# Fitting a nanobody to a MobA-like transferase

How does a binder grip a surface where greasy side chains lie among charges and exposed backbone? This site on a MobA-like NTP transferase domain-containing protein from Micrococcales poses that problem, since covering nonpolar atoms can also strip water from their polar neighbors. All structures and outcomes here are computed, and none has been tested experimentally.

Target: MPVDDGSVIRREYFALILAGGRSSRLHHTAPAPTPDKPLLRDSSGTLLEHSLRELSRWADVPSQRCVIVGPQDLPVPAGTTVTREDPPFSGPAAAIHAGLVAVGRLLSPQDDAGSRSEPWVYLTAADMPQSGPGFTALRKAVESTEATVDAAVGIDDHHWQPLLSLVRWSAALQAFGPDSAGASIRSRLSKLNLVEAPIPHAAGADVDTWEDAVTLGFTSVTGEEDS

Starting nanobody: EVQVVESGGGLVQPGGSLRLSCAASGFSFSFSDNIIGWYRQAPGNQHERVAIIISGGYTFYPDSVKGRFTISRDNAKNTGYLQMNSLKSEDTAVYYCATWLFRRGGSALVYWGQGTQVTVSS

Here is the predicted structure of the unmutated complex.
Amino acid sequence: MPVDDGSVIRREYFALILAGGRSSRLHHTAPAPTPDKPLLRDSSGTLLEHSLRELSRWADVPSQRCVIVGPQDLPVPAGTTVTREDPPFSGPAAAIHAGLVAVGRLLSPQDDAGSRSEPWVYLTAADMPQSGPGFTALRKAVESTEATVDAAVGIDDHHWQPLLSLVRWSAALQAFGPDSAGASIRSRLSKLNLVEAPIPHAAGADVDTWEDAVTLGFTSVTGEEDS
Amino acid sequence: EVQVVESGGGLVQPGGSLRLSCAASGFSFSFSDNIIGWYRQAPGNQHERVAIIISGGYTFYPDSVKGRFTISRDNAKNTGYLQMNSLKSEDTAVYYCATWLFRRGGSALVYWGQGTQVTVSS
Repeated sequence: MPVDDGSVIRREYFALILAGGRSSRLHHTAPAPTPDKPLLRDSSGTLLEHSLRELSRWADVPSQRCVIVGPQDLPVPAGTTVTREDPPFSGPAAAIHAGLVAVGRLLSPQDDAGSRSEPWVYLTAADMPQSGPGFTALRKAVESTEATVDAAVGIDDHHWQPLLSLVRWSAALQAFGPDSAGASIRSRLSKLNLVEAPIPHAAGADVDTWEDAVTLGFTSVTGEEDS
Repeated sequence: EVQVVESGGGLVQPGGSLRLSCAASGFSFSFSDNIIGWYRQAPGNQHERVAIIISGGYTFYPDSVKGRFTISRDNAKNTGYLQMNSLKSEDTAVYYCATWLFRRGGSALVYWGQGTQVTVSS
């Protein structure tokens, strides 16, 4: 591992999951009233539950190191932190700011005044139920580069996938400062010293419309298996 | 009503030191649960975070000030501090204290002070 002062650099990984959007296109396209996207279900659980399992399985980030940015009444596993941008619906960059502040509260005290390890945060959303291999690619990109970087951004067919990113917490909090309302995720990520990480196409497959929900099998609203 | 007031700015020569204070009042939560940050803005620039201290005692600084600036807090006085040593002309800016107070619903509200001017010139 590279060292910057003669000691081994250790990384600690957290996750920040956006789950607070309006789901407007889902509701507009659905044939009947439906829950917001994070609560859409298949036979194995909600989209939010799938996202948490992908982080646990593929990124080794347990729910205690996850921050969900969304409504406070979201059903989440014990130990999972929920926060919200203020005012709600101020855009995804503001949501990321709120989530990064909440990650800061999860950091353990350390004995030395200077940290030799830095927290890293997966930036993701609760609408990509197959995202796990993307997290693997992101970590590989961060851990294998010899240059000092602040982020890896997922790329699929020459397009950034900003909500499949892995960012250094301190640099991200600078880029996604308290003035993030109305800003794009891309504009804030572009301020970072980053690498692009090729990700599998399926990792970025998301639910945005009812047709997406049908295609990915997330059409149960009661938890009953009926397809 | 939450209020955040900065003090301690001024004119200083290069190589000098200043200590900024950030006094917070008007909240019912423990100050030790809050996050305190110092930001600066020079004319024509965006806000730059120069220090943050989180509830667990971790501190973080960008490379531009690391080793020269130290953030601290005195929870009994509901006050945060920024000790700025070895000041350079590029440190000239308005310095703002930001305090994140966490509501029972889990959201964090940010409260800004009005800013204090720091000018470093020979």

Numbering runs sequentially along each chain and follows no antibody scheme. The binder's CDR1 meets the target helix carrying Val101, Gly104 and Arg105. CDR2 spans target Trp169 and the loop beginning at Leu107, while CDR3 reaches from the helix to target Thr83 and Asp86. Each mutant is made from, and compared with, the baseline: the best design so far.

## The CDR2 turn and the CDR3 flank

The first mutant pairs binder Gly56 to Leu with Leu109 to Phe, and predicted binding worsens. Gly56 originally grazes target Pro109, and Leu109 rests against target Asp86. The mutant cannot be placed reliably, so its new contacts are unknown. The baseline stays.

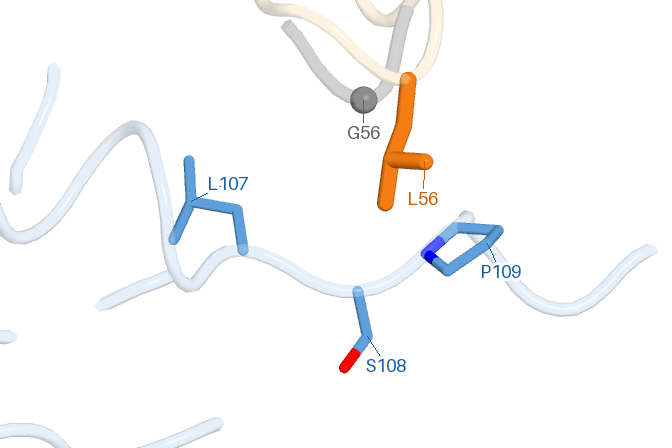
Binder Gly56 to Leu near target Leu107, Ser108 and Pro109, with the old residue gray, the new one orange and the target blue. Each close-up shows one of several predicted models, with close polar atoms joined by dashes; only those that persist from model to model count as bonds in the text.

In predicted binding, the mutant with Gly56 to Phe and Leu109 to Tyr is impaired. Again no trustworthy pose emerges, and both replacements are dropped. Position 56 may need glycine's small size or flexibility, but a ring at 109 could equally be responsible.

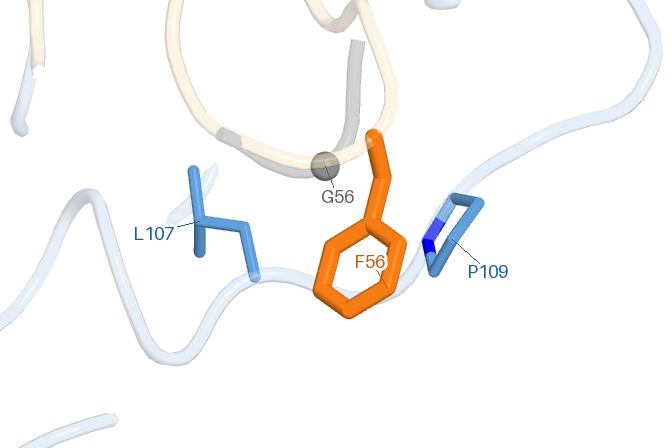
Binder Gly56 to Phe, laid onto the earlier pose beside target Leu107 and Pro109.

## CDR1 against the helix

For Asn34 to Ser with Ile35 to Leu, the computed consequence for complex formation is a gain. Neither residue at 34 makes a lasting contact. Ile35 lies against target Val101 and Arg105, whereas Leu35 covers Val101 and Gly104. Leucine branches farther from its backbone and may fit better over the glycine, though the pair shares the credit. Both enter the baseline.

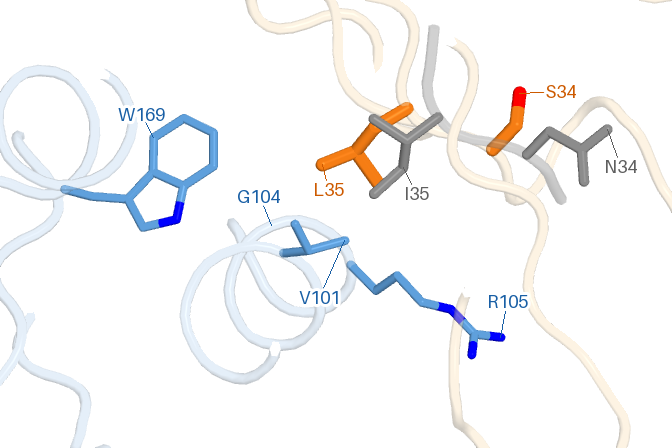
Binder Ile35 to Leu and Asn34 to Ser, with target Val101, Gly104, Arg105 and Trp169.

When it comes to Leu35 to Tyr, modelled binding gets better. Tyrosine keeps leucine's contacts, adds packing against target Arg105, and hydrogen-bonds to the backbone of Val101 and Arg105. A ring tipped with a hydroxyl plausibly serves both the nonpolar and polar parts of this helix. Elsewhere, binder Arg103 gains a salt bridge to target Asp86. Tyr35 is carried forward.

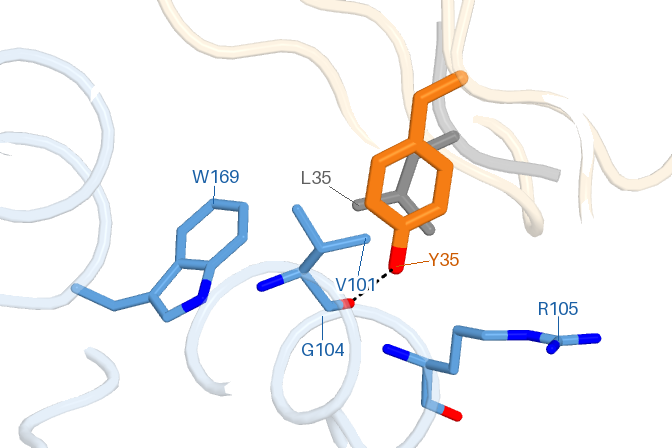
Binder Leu35 to Tyr beside target Val101, Gly104, Arg105 and Trp169.

## Between the helix and target Trp169

With Ile54 to Thr and Leu109 to Lys, predicted affinity goes sharply down. Ile54 sits against target Gly104 and Trp169, which the smaller, more polar threonine hardly reaches. Lys109 only brushes target Asp86, despite their opposite charges. Looser packing at either position may explain the loss, and neither replacement is kept.

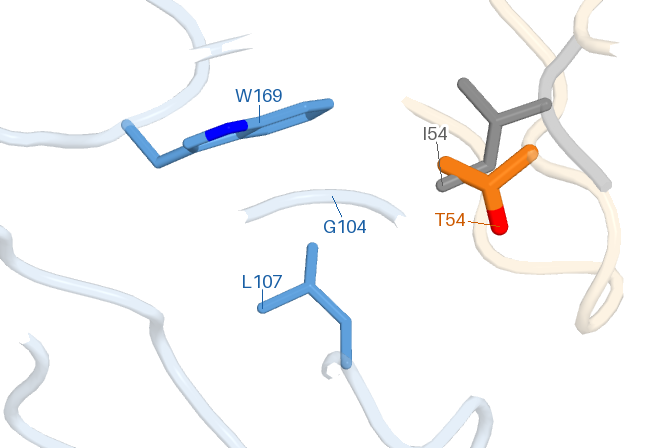
Binder Ile54 to Thr among target Gly104, Leu107 and Trp169.

Next come Tyr35 to Ile, Ile54 to Thr and Phe102 to Tyr, and computed binding worsens. Ile35 still touches the helix but cannot make tyrosine's hydrogen bonds. Thr54 retains its packing, and Tyr102 adds a hydrogen bond to the backbone of target Val101. That bond apparently does not offset the other changes, so the baseline stands.

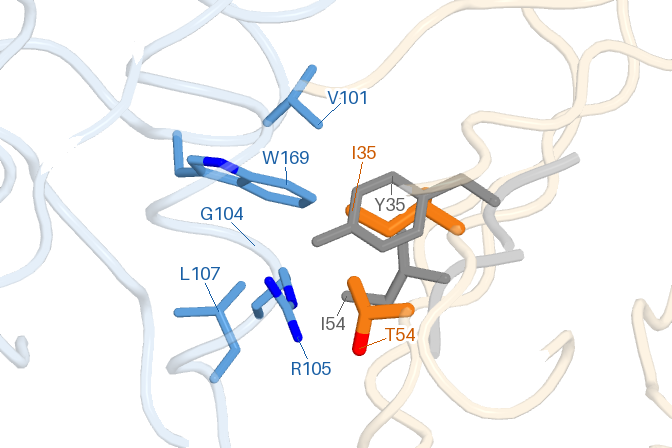
Binder Tyr35 to Ile and Ile54 to Thr, with target Val101, Gly104, Arg105 and Trp169.

Binding-wise, the mutant with Tyr35 to His and Phe60 to Asn is predicted to be severely impaired. Tyr35 holds the helix in the baseline, while Phe60 covers target Trp169 and Ser170. Neither new residue keeps a stable contact, and the nanobody adopts a different pose. Making both side chains smaller and more polar may remove too much support. The mutant is discarded.

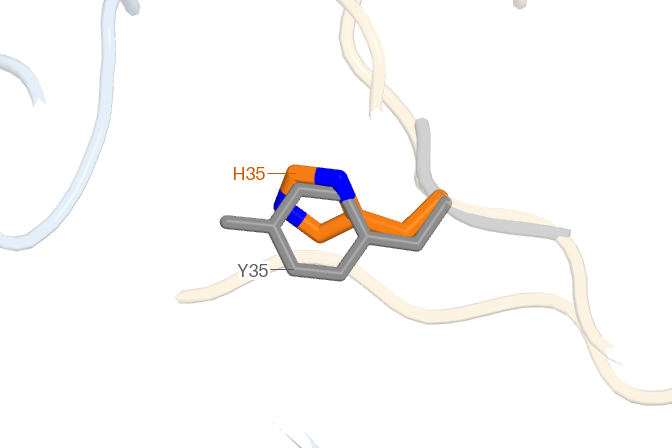
Binder Tyr35 to His, with the old binder laid onto the new pose and no target residue near enough to draw.

Combining Phe60 to Asn, Phe102 to Trp and Arg103 to Glu makes about no difference to predicted complex formation. Asn60 keeps target Ser170 but loses Trp169, and Glu103 gives up the salt bridge to target Asp86. The larger Trp102 adds target Ala102, while CDR3 gains hydrogen bonds to target Thr83 and Arg84. Gains and losses may cancel, and the baseline is unchanged.

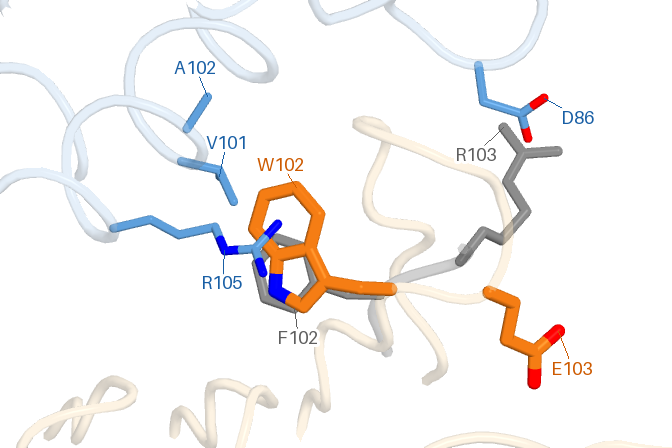
Binder Phe102 to Trp and Arg103 to Glu, with target Asp86, Val101, Ala102 and Arg105.

As for Tyr35 to Lys with Tyr58 to Leu, expected binding gets much worse. In the baseline, Tyr58 lies along the target's Leu107 loop and hydrogen-bonds to the backbone of Ser108 and Gln110, much as Tyr35 engages the helix. Losing both rings and placing a positive charge near target Arg105 could be costly, but there is no dependable pose to confirm this. Both tyrosines stay.

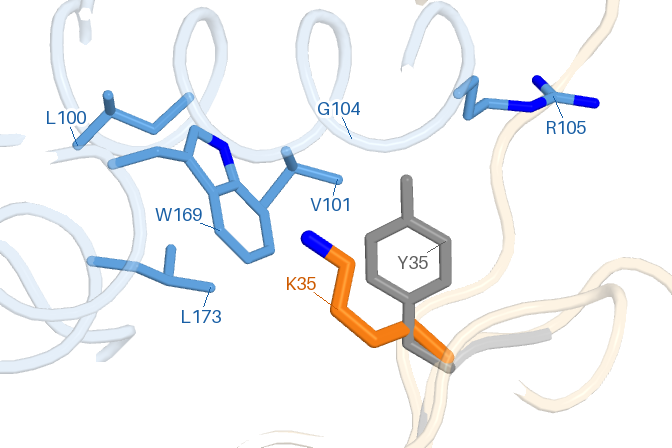
Binder Tyr35 to Lys, laid onto the earlier pose near target Val101, Gly104, Arg105 and Trp169.

With Phe60 to Leu and Arg103 to Gln, predicted affinity goes up. Leu60 preserves the contacts with target Trp169 and Ser170, and binder Tyr58 now reaches Trp169 too. Framework Arg49 trades its hydrogen bond to target Ser170 for bonding to Gln174. Gln103 makes no lasting contact, so the salt bridge appears dispensable here. Both replacements join the baseline.

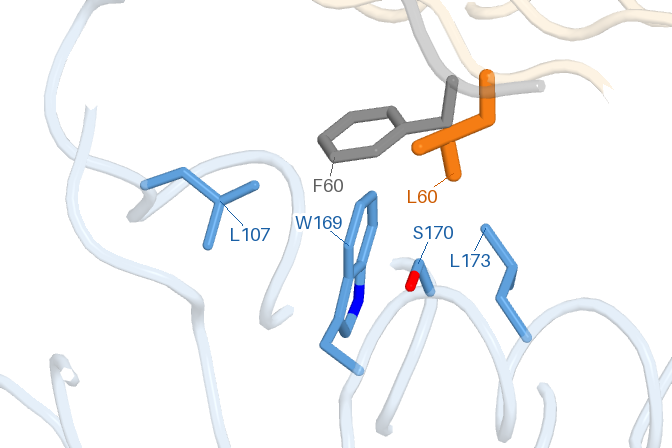
Binder Phe60 to Leu beside target Leu107, Trp169, Ser170 and Leu173.

## CDR3 between strand and helix

Here the replacements are Gly106 to Trp and Leu109 to Lys, and modelled binding improves. Gly106 only skims target Thr83 and Arg105. Tryptophan spreads across target Thr81, Ala102, Arg105 and Leu106, and its backbone hydrogen-bonds to Thr83. Lys109 rests on target Asp86 as leucine does. The new packing is the likelier cause, although it is not tested alone. Both are carried forward.

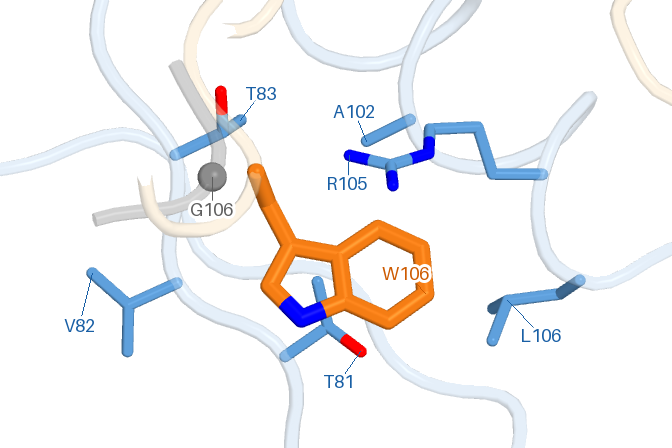
Binder Gly106 to Trp with target Thr81, Thr83, Ala102, Arg105 and Leu106.

## Around target Trp169 and the Leu107 loop

In computed binding, the mutant with Ile54 to Thr and Leu60 to Phe is heavily impaired. Thr54 keeps target Trp169 but loses Gly104, while Phe60 touches the same residues as leucine. Binder Tyr58 also leaves target Trp169, and Lys109 leaves target Asp86. Packing seems to loosen in several places, and the baseline is retained.

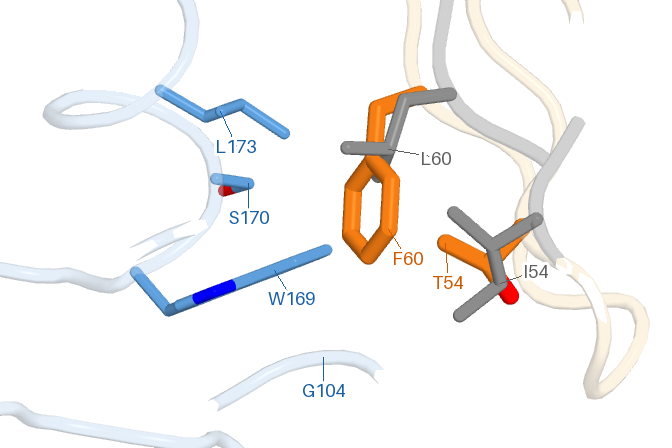
Binder Leu60 to Phe and Ile54 to Thr, with target Gly104, Trp169, Ser170 and Leu173.

For Leu60 to Phe alone, the predicted consequence for complex formation is a loss. Both side chains touch target Trp169 and Ser170, but with phenylalanine, binder Tyr58 shifts from Trp169 toward target Ser108, and binder Arg49 loses its backbone hydrogen bond to target Gln174. The ring may crowd its neighbors, and Leu60 stays. The previous mutant's larger loss suggests that Thr54 adds a cost alongside Phe60.

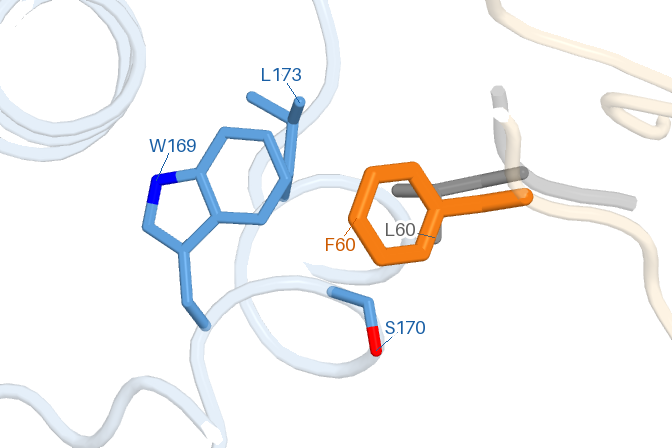
Binder Leu60 to Phe beside target Trp169, Ser170 and Leu173.

When it comes to Tyr35 to Leu, Ile54 to Thr and Leu60 to Ile, expected binding gets better. Leu35 gives up the hydrogen bonds to the helix and touches target Val101 and Trp169. Thr54 and Ile60 keep their predecessors' partners, and binder Tyr58 adds target Pro119. All three new side chains meet Trp169, so a joint fit may explain why Leu35 and Thr54 fare better here than before. The trio enters the baseline.

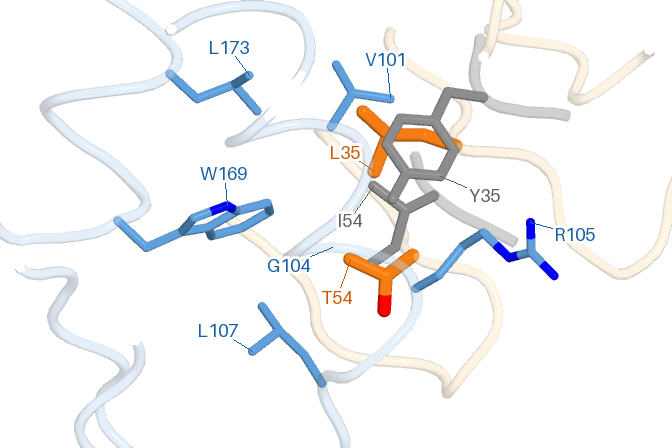
Binder Tyr35 to Leu and Ile54 to Thr, with target Val101, Gly104, Leu107 and Trp169.

With Ser55 to Asn and Tyr58 to Thr, predicted affinity goes down. Asn55 settles against target Arg105, which serine scarcely reaches, and binder Lys109 gains a salt bridge to target Asp86. Thr58, however, keeps only target Leu107, losing Pro119 and Trp169. The missing ring probably outweighs the additions, and neither replacement is kept.

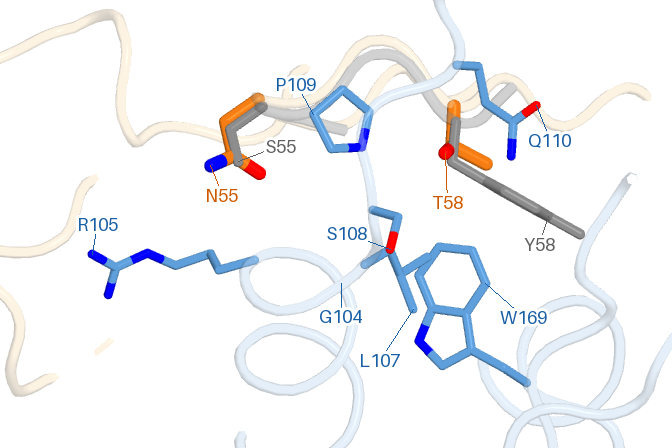
Binder Tyr58 to Thr and Ser55 to Asn, with target Arg105, Leu107, Pro109 and Trp169.

## The whole interface

The best design carries Asn34 to Ser, Ile35 to Leu, Ile54 to Thr, Phe60 to Ile, Arg103 to Gln, Gly106 to Trp and Leu109 to Lys. Its predicted binding is far better than the starting nanobody's, and its interface is modelled with confidence.

Final nanobody: EVQVVESGGGLVQPGGSLRLSCAASGFSFSFSDSLIGWYRQAPGNQHERVAIITSGGYTIYPDSVKGRFTISRDNAKNTGYLQMNSLKSEDTAVYYCATWLFQRGWSAKVYWGQGTQVTVSS

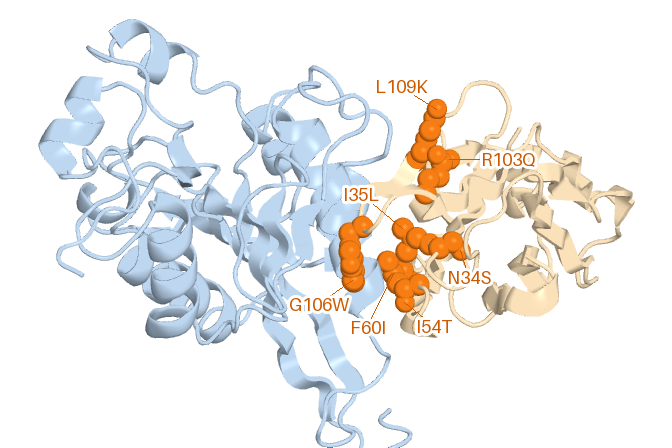
The whole complex, with the target pale blue, the binder pale orange and side chains that differ from the start as orange spheres.

The predictions favor a binder that surrounds target Trp169 with well-matched side chains: leucine or isoleucine at binder position 60, tyrosine at 58, and leucine or tyrosine at 35, depending on its neighbors. Position 54 takes isoleucine, with threonine part of a gain only alongside Leu35 and Ile60.

In CDR3, they favor aromatic cover, with Trp106 bridging the target's strand and helix and Trp100 and Phe102 lying on target Val101. Polar support comes from binder Asp33 pairing with target Arg105, binder Arg49 bonding to target Ser170 and Gln174, and CDR3 bonding to target Thr83 and Arg84. Asp33, Arg49 and Trp100 are never varied, so their value is inferred from contacts alone.

The predictions disfavor phenylalanine at 60 and, on the weaker evidence of paired replacements, bulk at 56, rings at 109, histidine or lysine at 35, and removal of the ring at 58. A salt bridge to target Asp86 appears optional and does not seem worth a loss of packing.